The target is the tail completion protein of an uncultured Caudovirales phage.

Target sequence: MPPPTFFSFRTVLENKVAEYLAPLFPGVTVNKGVTDDIRVIPIIIAHAESSQSVPDLGSNTLGNYTANLKLYIYSSADDETLETHRARVVEVIGAMRDVIALQALWNPSTDGQLYDLWIANDEEGMSQRRYGNVIEYTVWGVMPTAP

Starting minibinder sequence: QELERYFKPIALIVRDSDDEIIVLVFYRLRDENGREFVERETISFDEFEREFSGFDFEITEIGRDRYLVRFLEDFDD

A model of the two together, with the target as the first chain:
């Protein structure tokens, strides 16, 4: 029996981004979606907050989508310098720029396709105990037709 | 085993992580069960010009150093 392979565009996106980033940042927890692991830092959280169907660009695919993907990056201000946190943020942005490497994780027939993503925003926040950045991406992709 | 069909593909002209200009060409395919999906081919800009210069297409800038190529004719004839 074939495995169940149909997921929402947002779920696939979160899964693949987390799978991509985790081996690149050993010692950093990489989670997806809304997580209750916020107490484990340093952490990267991939959350696909919203998605929208977009018009077909000359194809009969069921699911042409855009999405807002947020990467939350938190570091302990007690354990790391701001400079170390900012370097990590730069490395995450750099990793996400390699769209081809990221795209390689998609199986077209089950996961669909990542067309493109681009950075839309990067906001930094600080408290006495925590440094944080929220990096926002606009993502465009497609889902295969359901079985 | 798959039926390969070229419906008006799309392509994206982008920079890769090495700042090289590449072209991602996205093709629609249909498998033996009638399931449709999209595959990606990565080619150089020179190869894109060589292989696709004979087709009618439009190029739209969709971001900094990112261009959408929309082909104006079906490929499956």

All structures here are computed, and every effect on binding is predicted from them rather than measured.

The first candidate makes the swaps R28H, T42I and I62Y in the binder, and its predicted affinity turns out higher. On strand 4, I62 only grazes target D116, whereas Y62 hydrogen-bonds to it and lies against target W118 and W140. Tyrosine suits such a patch, offering a hydroxyl to the acid and a ring to the tryptophans. On strand 3, I42 reaches target I100, a hydrophobic contact that threonine does not hold. On strand 2, H28 keeps the arginine's hydrogen bond to target S59 and trades contact with N60 for L62. The credit cannot be divided, and all three swaps enter the baseline, the best design so far.

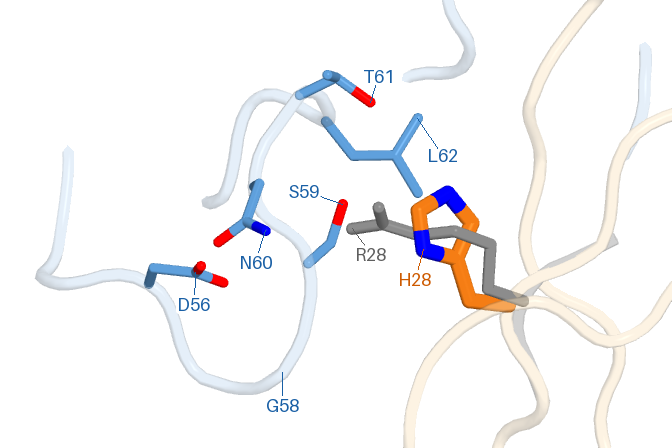
R28H beside target S59, N60 and L62, with the old side chain in gray, the new one in orange and target residues in blue. Here and below, any dashes link polar atoms that lie close in one sampled model; the text counts only contacts that most of the models share.

The swap I21L appears inconsequential for predicted binding. Neither isomer makes steady contact with the target from this strand 2 position, so the change of shape probably has little to act on. The baseline stays.

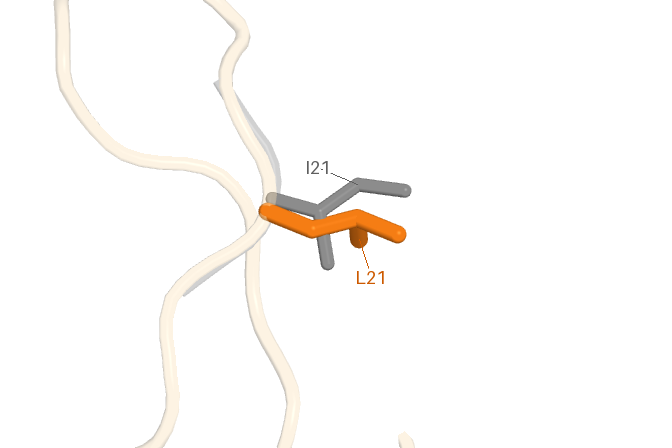
I21L, with no target residue near enough to be drawn.

The predicted effect of F37I, E39Q, R40I and I42A, judged against the baseline, is neutral. All four lie on binder strand 3. I37 keeps target P108 but loses S109, Q39 leaves P108, and A42 hardly reaches I100. I40 gives up the arginine's hydrogen bonds to target Q103 and the I100 backbone, and rests against Q103 and Q113. Binder L24 meanwhile meets I100, so new nonpolar contacts may offset the losses. Nothing is carried forward.

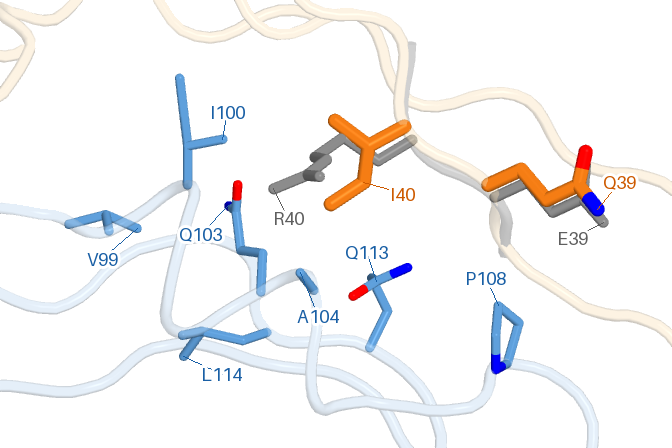
R40I and E39Q near target I100, Q103, P108 and Q113.

Modelled affinity after F7N, H28R and R40D stands below that of the baseline. In the binder's opening loop, F7 covers target G58, S59 and N60, while asparagine only brushes S59. R28 still bonds to S59 but loses target L62. The short, acidic D40 bonds to target Q113 in place of Q103 and I100, and binder V38 loses its backbone bond to Q113. Since isoleucine at 40 is tolerated in the previous candidate, aspartate's charge or small nonpolar surface may matter more than the missing arginine bonds. The swaps are dropped.

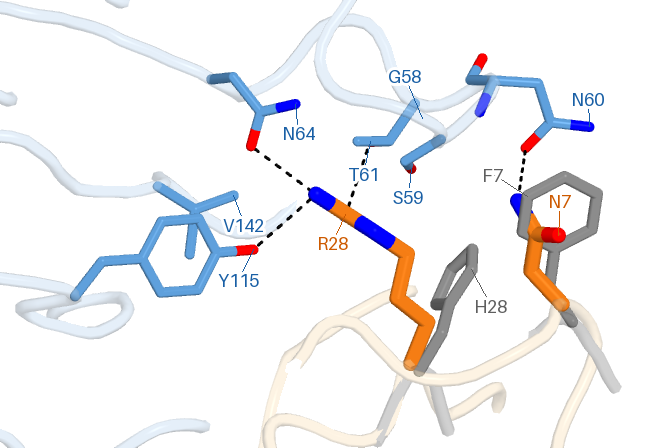
H28R and F7N near target G58, S59, N60 and Y115.

The binder is next altered by F7H, Y62I and R66H. Its predicted grip on the target is greatly loosened. I62 touches target W118 but loses W140 and the hydrogen bond to D116. On strand 5, H66 can hydrogen-bond to D116, but the mostly uncharged histidine lacks arginine's salt bridge and its contact with W118. H7 only skims target S59. Weakening two partners of D116 at once is a plausible cause, and the baseline is retained.

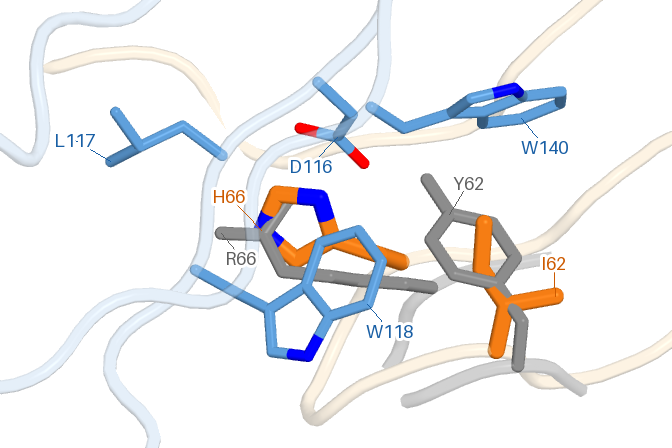
R66H and Y62I near target D116, W118 and W140.

The computed binding call for V14A, F26M, E36Q and R70H is a large loss. The candidate cannot be placed reliably on the target, so only the old contacts are known. Binder F26 lies against target Q113 and Y115, R70 bonds to the D56 backbone, and V14 grazes D116. Binder E36 bonds to target T61, touches L62 and pairs its backbone with T145. Any of the swaps could be responsible, and none is kept.

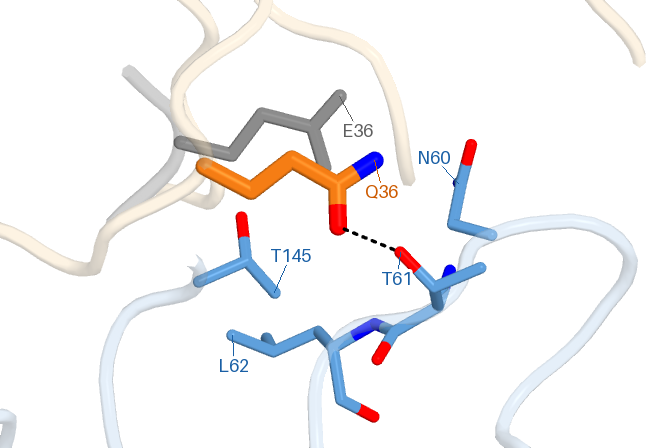
E36Q near target T61, L62 and T145.

Predicted affinity following F7K, V38Y and R70F turns out lower. K7 has no steady contact with the target loop that phenylalanine covers. Y38 keeps its backbone bond to target Q113, but the larger side chain lies against L62 instead of Q113 and V142. F70, which has no side-chain donor, loses the bond to the target's D56 backbone and just reaches L57. Each loss may contribute, and the baseline stands.

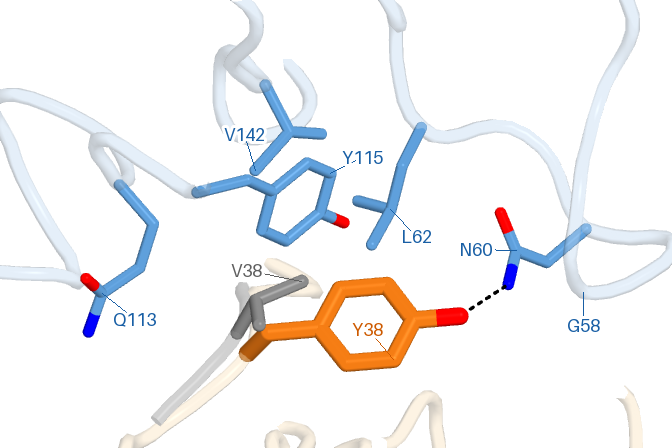
V38Y among target L62, Q113, Y115 and V142.

Together, L12F, D19G and F37A appear inconsequential for predicted binding. On strand 1, F12 meets the same target rings as leucine, Y115 and W140, suggesting room for either large hydrophobe. Binder position 19 makes no steady contact before or after. A37 largely gives up target P108 and S109, and the backbone bonds of binder E36 and V38 go too, though other contacts form, including a hydrogen bond from binder H28 to target Y115. The ring at 37 seems dispensable here. The swaps are not adopted.

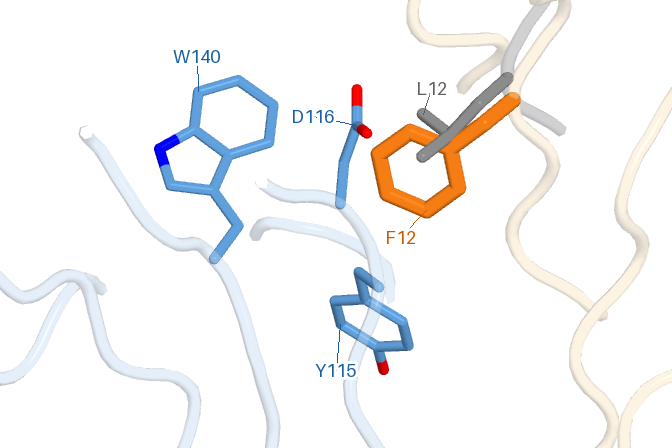
L12F beside target Y115, D116 and W140.

The effect of S17H, F26V, E36L and I42Y on modelled binding is a large reduction. No trustworthy complex emerges. In the baseline, binder S17 touches target D98 and I42 touches I100, and both swaps there add bulk. Valine at 26 removes the ring that meets target Y115, and leucine at 36 cannot make glutamate's bond to T61. The earlier candidate that could not be placed also changes 26 and 36, which casts suspicion on them without isolating either. The baseline is unchanged.

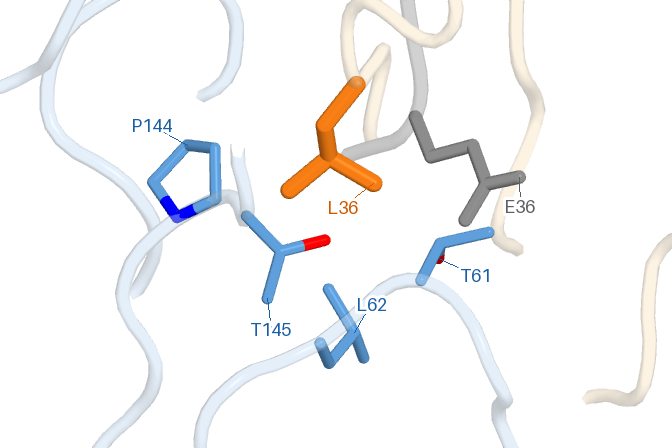
E36L near target T61, L62 and T145.

Predicted affinity after G63A stands above that of the baseline. Glycine at this strand 4 position has no steady target contact, while alanine's methyl group rests on target W118, next to binder Y62. Binder L12 also gains target D116 and S17 gains R97, while L68 loses W140. As the only swap, G63A earns the credit, probably by covering more of the tryptophan and perhaps by stiffening the strand. It joins the baseline.

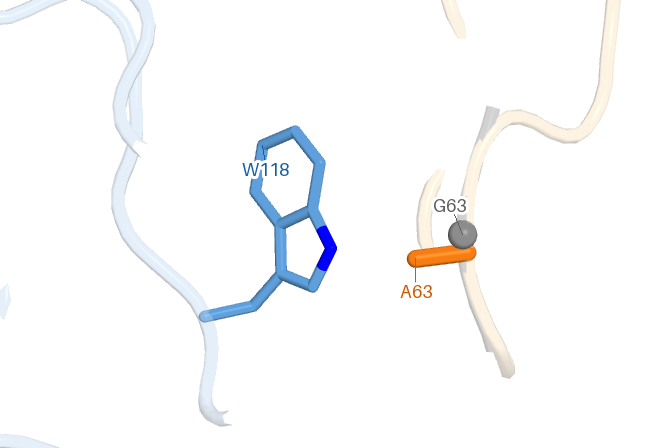
G63A beside target W118.

The binder is altered by Y6F, L12R, I42M and Y62D, and its modelled grip is much weakened. D62 puts a negative charge beside target D116 and abandons W118 and W140, so repulsion and lost aromatic contact are the likeliest causes. R12 forms a salt bridge with D116 but leaves target Y115. M42 still meets target I100, and F6 settles against target S59 and L62. The new salt bridge does not rescue the candidate, which is set aside.

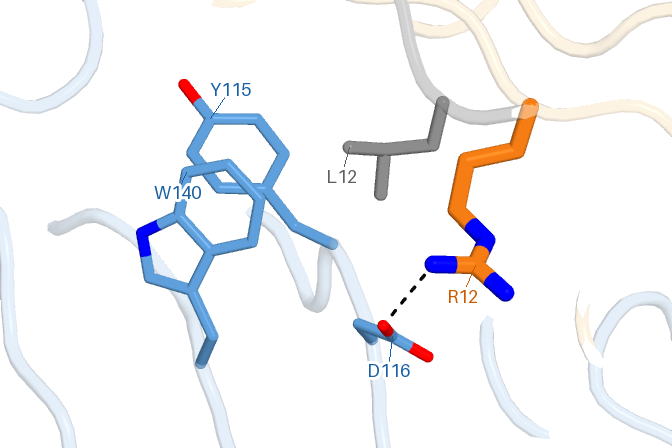
L12R near target Y115, D116 and W140.

For F26L, G34E, R35E and F37L, the predicted binding call is a large loss. L26 keeps target Y115 but not Q113. E35 reverses a charge and cannot donate the arginine's hydrogen bonds to the backbone of target S109 and T145, and neighbouring binder E36 loses its backbone bonds to T145. E34 makes no steady contact, and L37 keeps only target P108. Because isoleucine and alanine at 37 are tolerated in other candidates, positions 26 and 35 are the stronger suspects. None is carried forward.

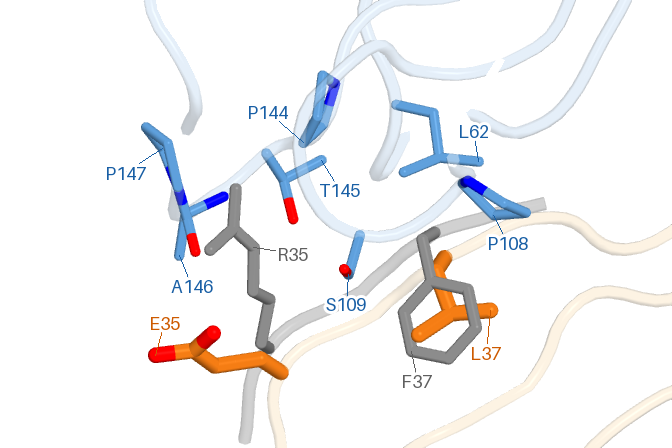
R35E and F37L near target P108, S109, T145 and P147.

Computed affinity following S17I turns out about the same. From its binder loop, isoleucine touches target R97 and D98 just as serine does, so extra hydrophobic bulk alone seems to add little. Binder R70 loses its bond to target D56 without evident cost. Serine stays in the baseline.

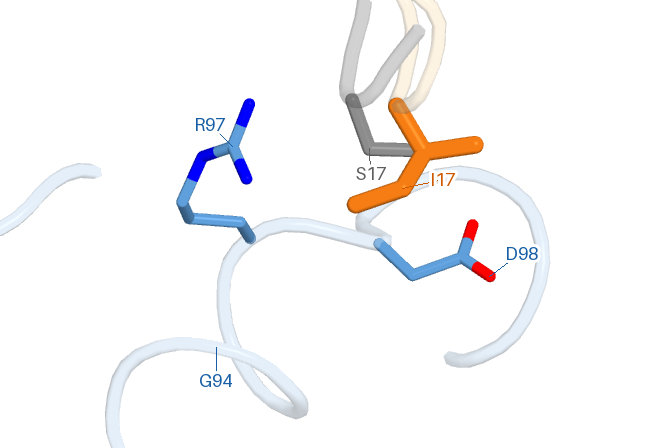
S17I near target G94, R97 and D98.

T60G appears detrimental to predicted binding. Neither residue has steady target contact, so direct interactions do not explain the result. Threonine favors β-strands and glycine is flexible, so the swap may loosen binder strand 4, which carries Y62 and A63. Elsewhere, binder L12, S17 and F37 lose target D116, R97 and S109 respectively. T60 is kept.

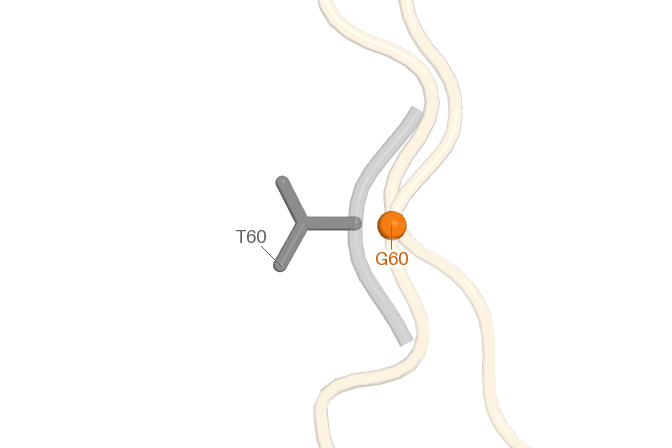
T60G, with no target residue within drawing range.

The predicted effect of F7G, S17M, L29V and S53A, judged against the baseline, is an improvement. G7 gives up target G58 and S59, M17 touches R97 and D98 as serine does, and binder positions 29 and 53 remain without steady contact. Binder F37 gains target P144, while L12 loses D116 and E39 loses P108. These contacts do not account for the gain, although valine's strand preference might help the fold. The result also suggests that losing F7's ring is not by itself what hurts the earlier candidates. All four swaps enter the baseline.

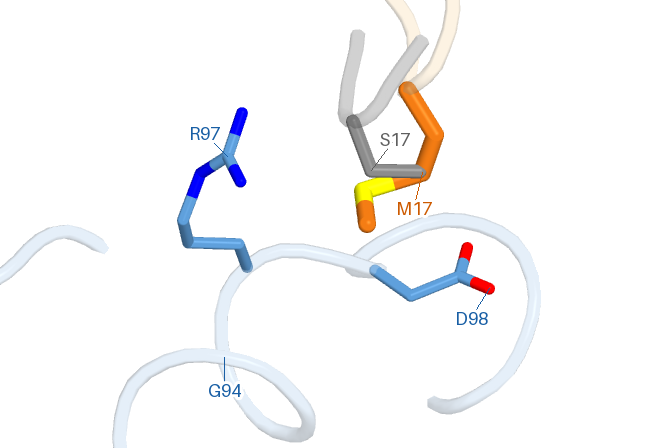
S17M near target G94, R97 and D98.

Modelled affinity after K8A, L12V, Y62L and R70T stands far below that of the baseline. Binder L62 still touches target W118 and W140 but loses D116, having no hydroxyl to offer, and binder R66 loses W118. The shorter V12 meets target D116 instead of Y115, and T70 does not reach the D56 backbone. Binder position 8 is marginal either way. Hydrophobic contact alone may be insufficient at 62, though the swaps at 12 and 70 could share the blame. The baseline holds.

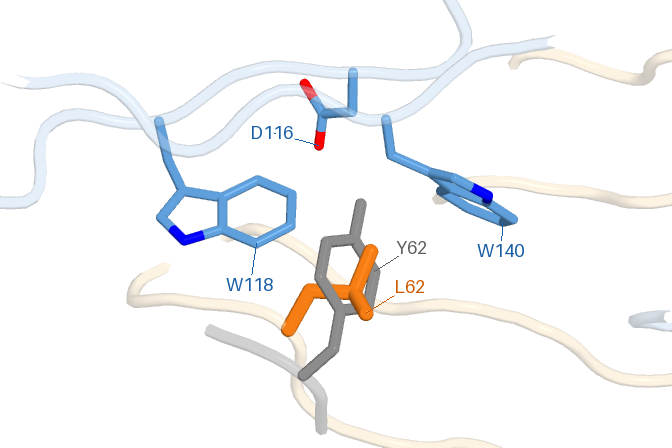
Y62L near target D116, W118 and W140.

The binder is altered by F26L, R40D, Y62Q and L68A. Its predicted grip is thereby severely loosened, leaving no dependable binding arrangement. The swaps remove the ring that meets target Q113 and Y115, the arginine bonded to Q103, the tyrosine spanning D116, W118 and W140, and a leucine resting on W140. With so much of the interface changed, no one swap can be blamed, and all are discarded.

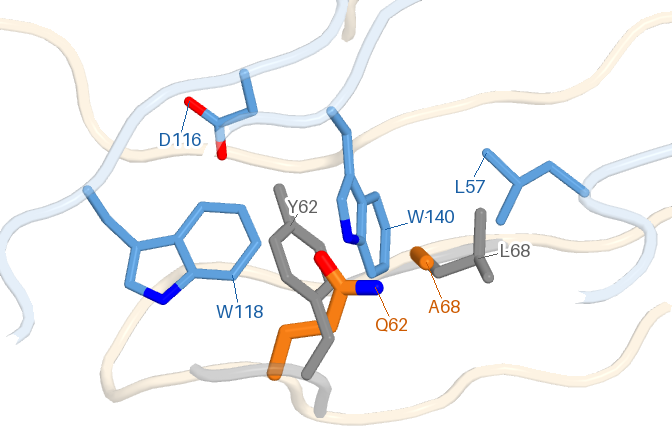
Y62Q and L68A, laid onto the baseline's pose, near target L57, D116, W118 and W140.

The computed binding call for Y6F, G7A and F37M is no change. F6 meets target T61, A7 brushes S59 and T61, and M37 keeps P108 and S109 while losing P144. Both the binder's opening loop and position 37 seem to accommodate these nonpolar substitutes. The baseline stays.

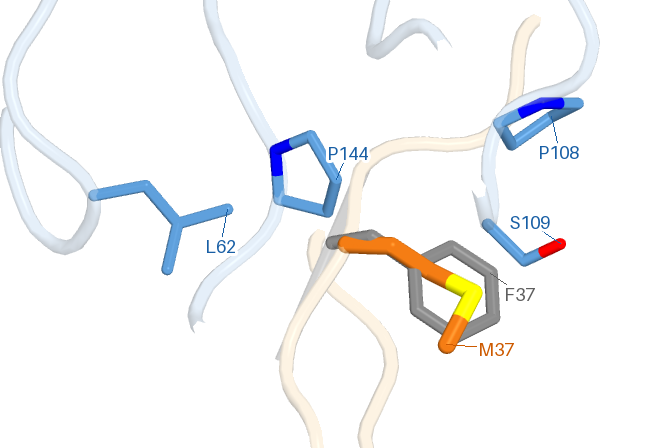
F37M near target P108, S109 and P144.

The best design overall carries F7G, S17M, R28H, L29V, T42I, S53A, I62Y and G63A. It is predicted to bind far better than the start, with a confidently modelled interface.

Final sequence: QELERYGKPIALIVRDMDDEIIVLVFYHVRDENGREFVEREIISFDEFEREFAGFDFEITEYARDRYLVRFLEDFDD

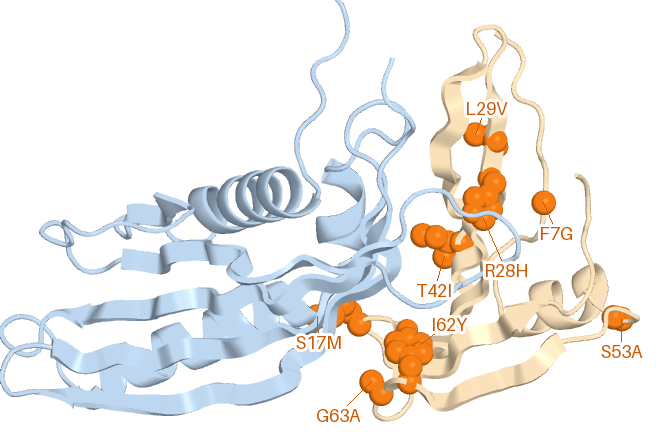
The final complex, with the target in pale blue, the binder in pale orange and side chains that differ from the start as orange spheres.

The predictions favor a binder that covers the target's Y115, W118 and W140 while giving D116 polar partners. That means tyrosine at binder 62, alanine at 63, arginine at 66, and hydrophobes at 10, 12 and 68, with leucine or phenylalanine at 12. They also favor phenylalanine at 26, against target Q113 and Y115. Every candidate replacing Y62 or F26 fares far worse, although always alongside other swaps.

Along binder strand 3, the favored pattern is R35 donating to the target's S109 backbone, E36 pairing with T145, and a compact V38 against Q113 and V142. Binder R40 bonds to target Q103, and I22 and I42 cover I100, though 40 and 42 accept some nonpolar replacements. Binder positions 17, 21 and 37 allow some variation, and 7 needs no ring. The predictions argue against acids at binder 35, 40 and especially 62, and against glycine at 60, where even a residue without target contact matters.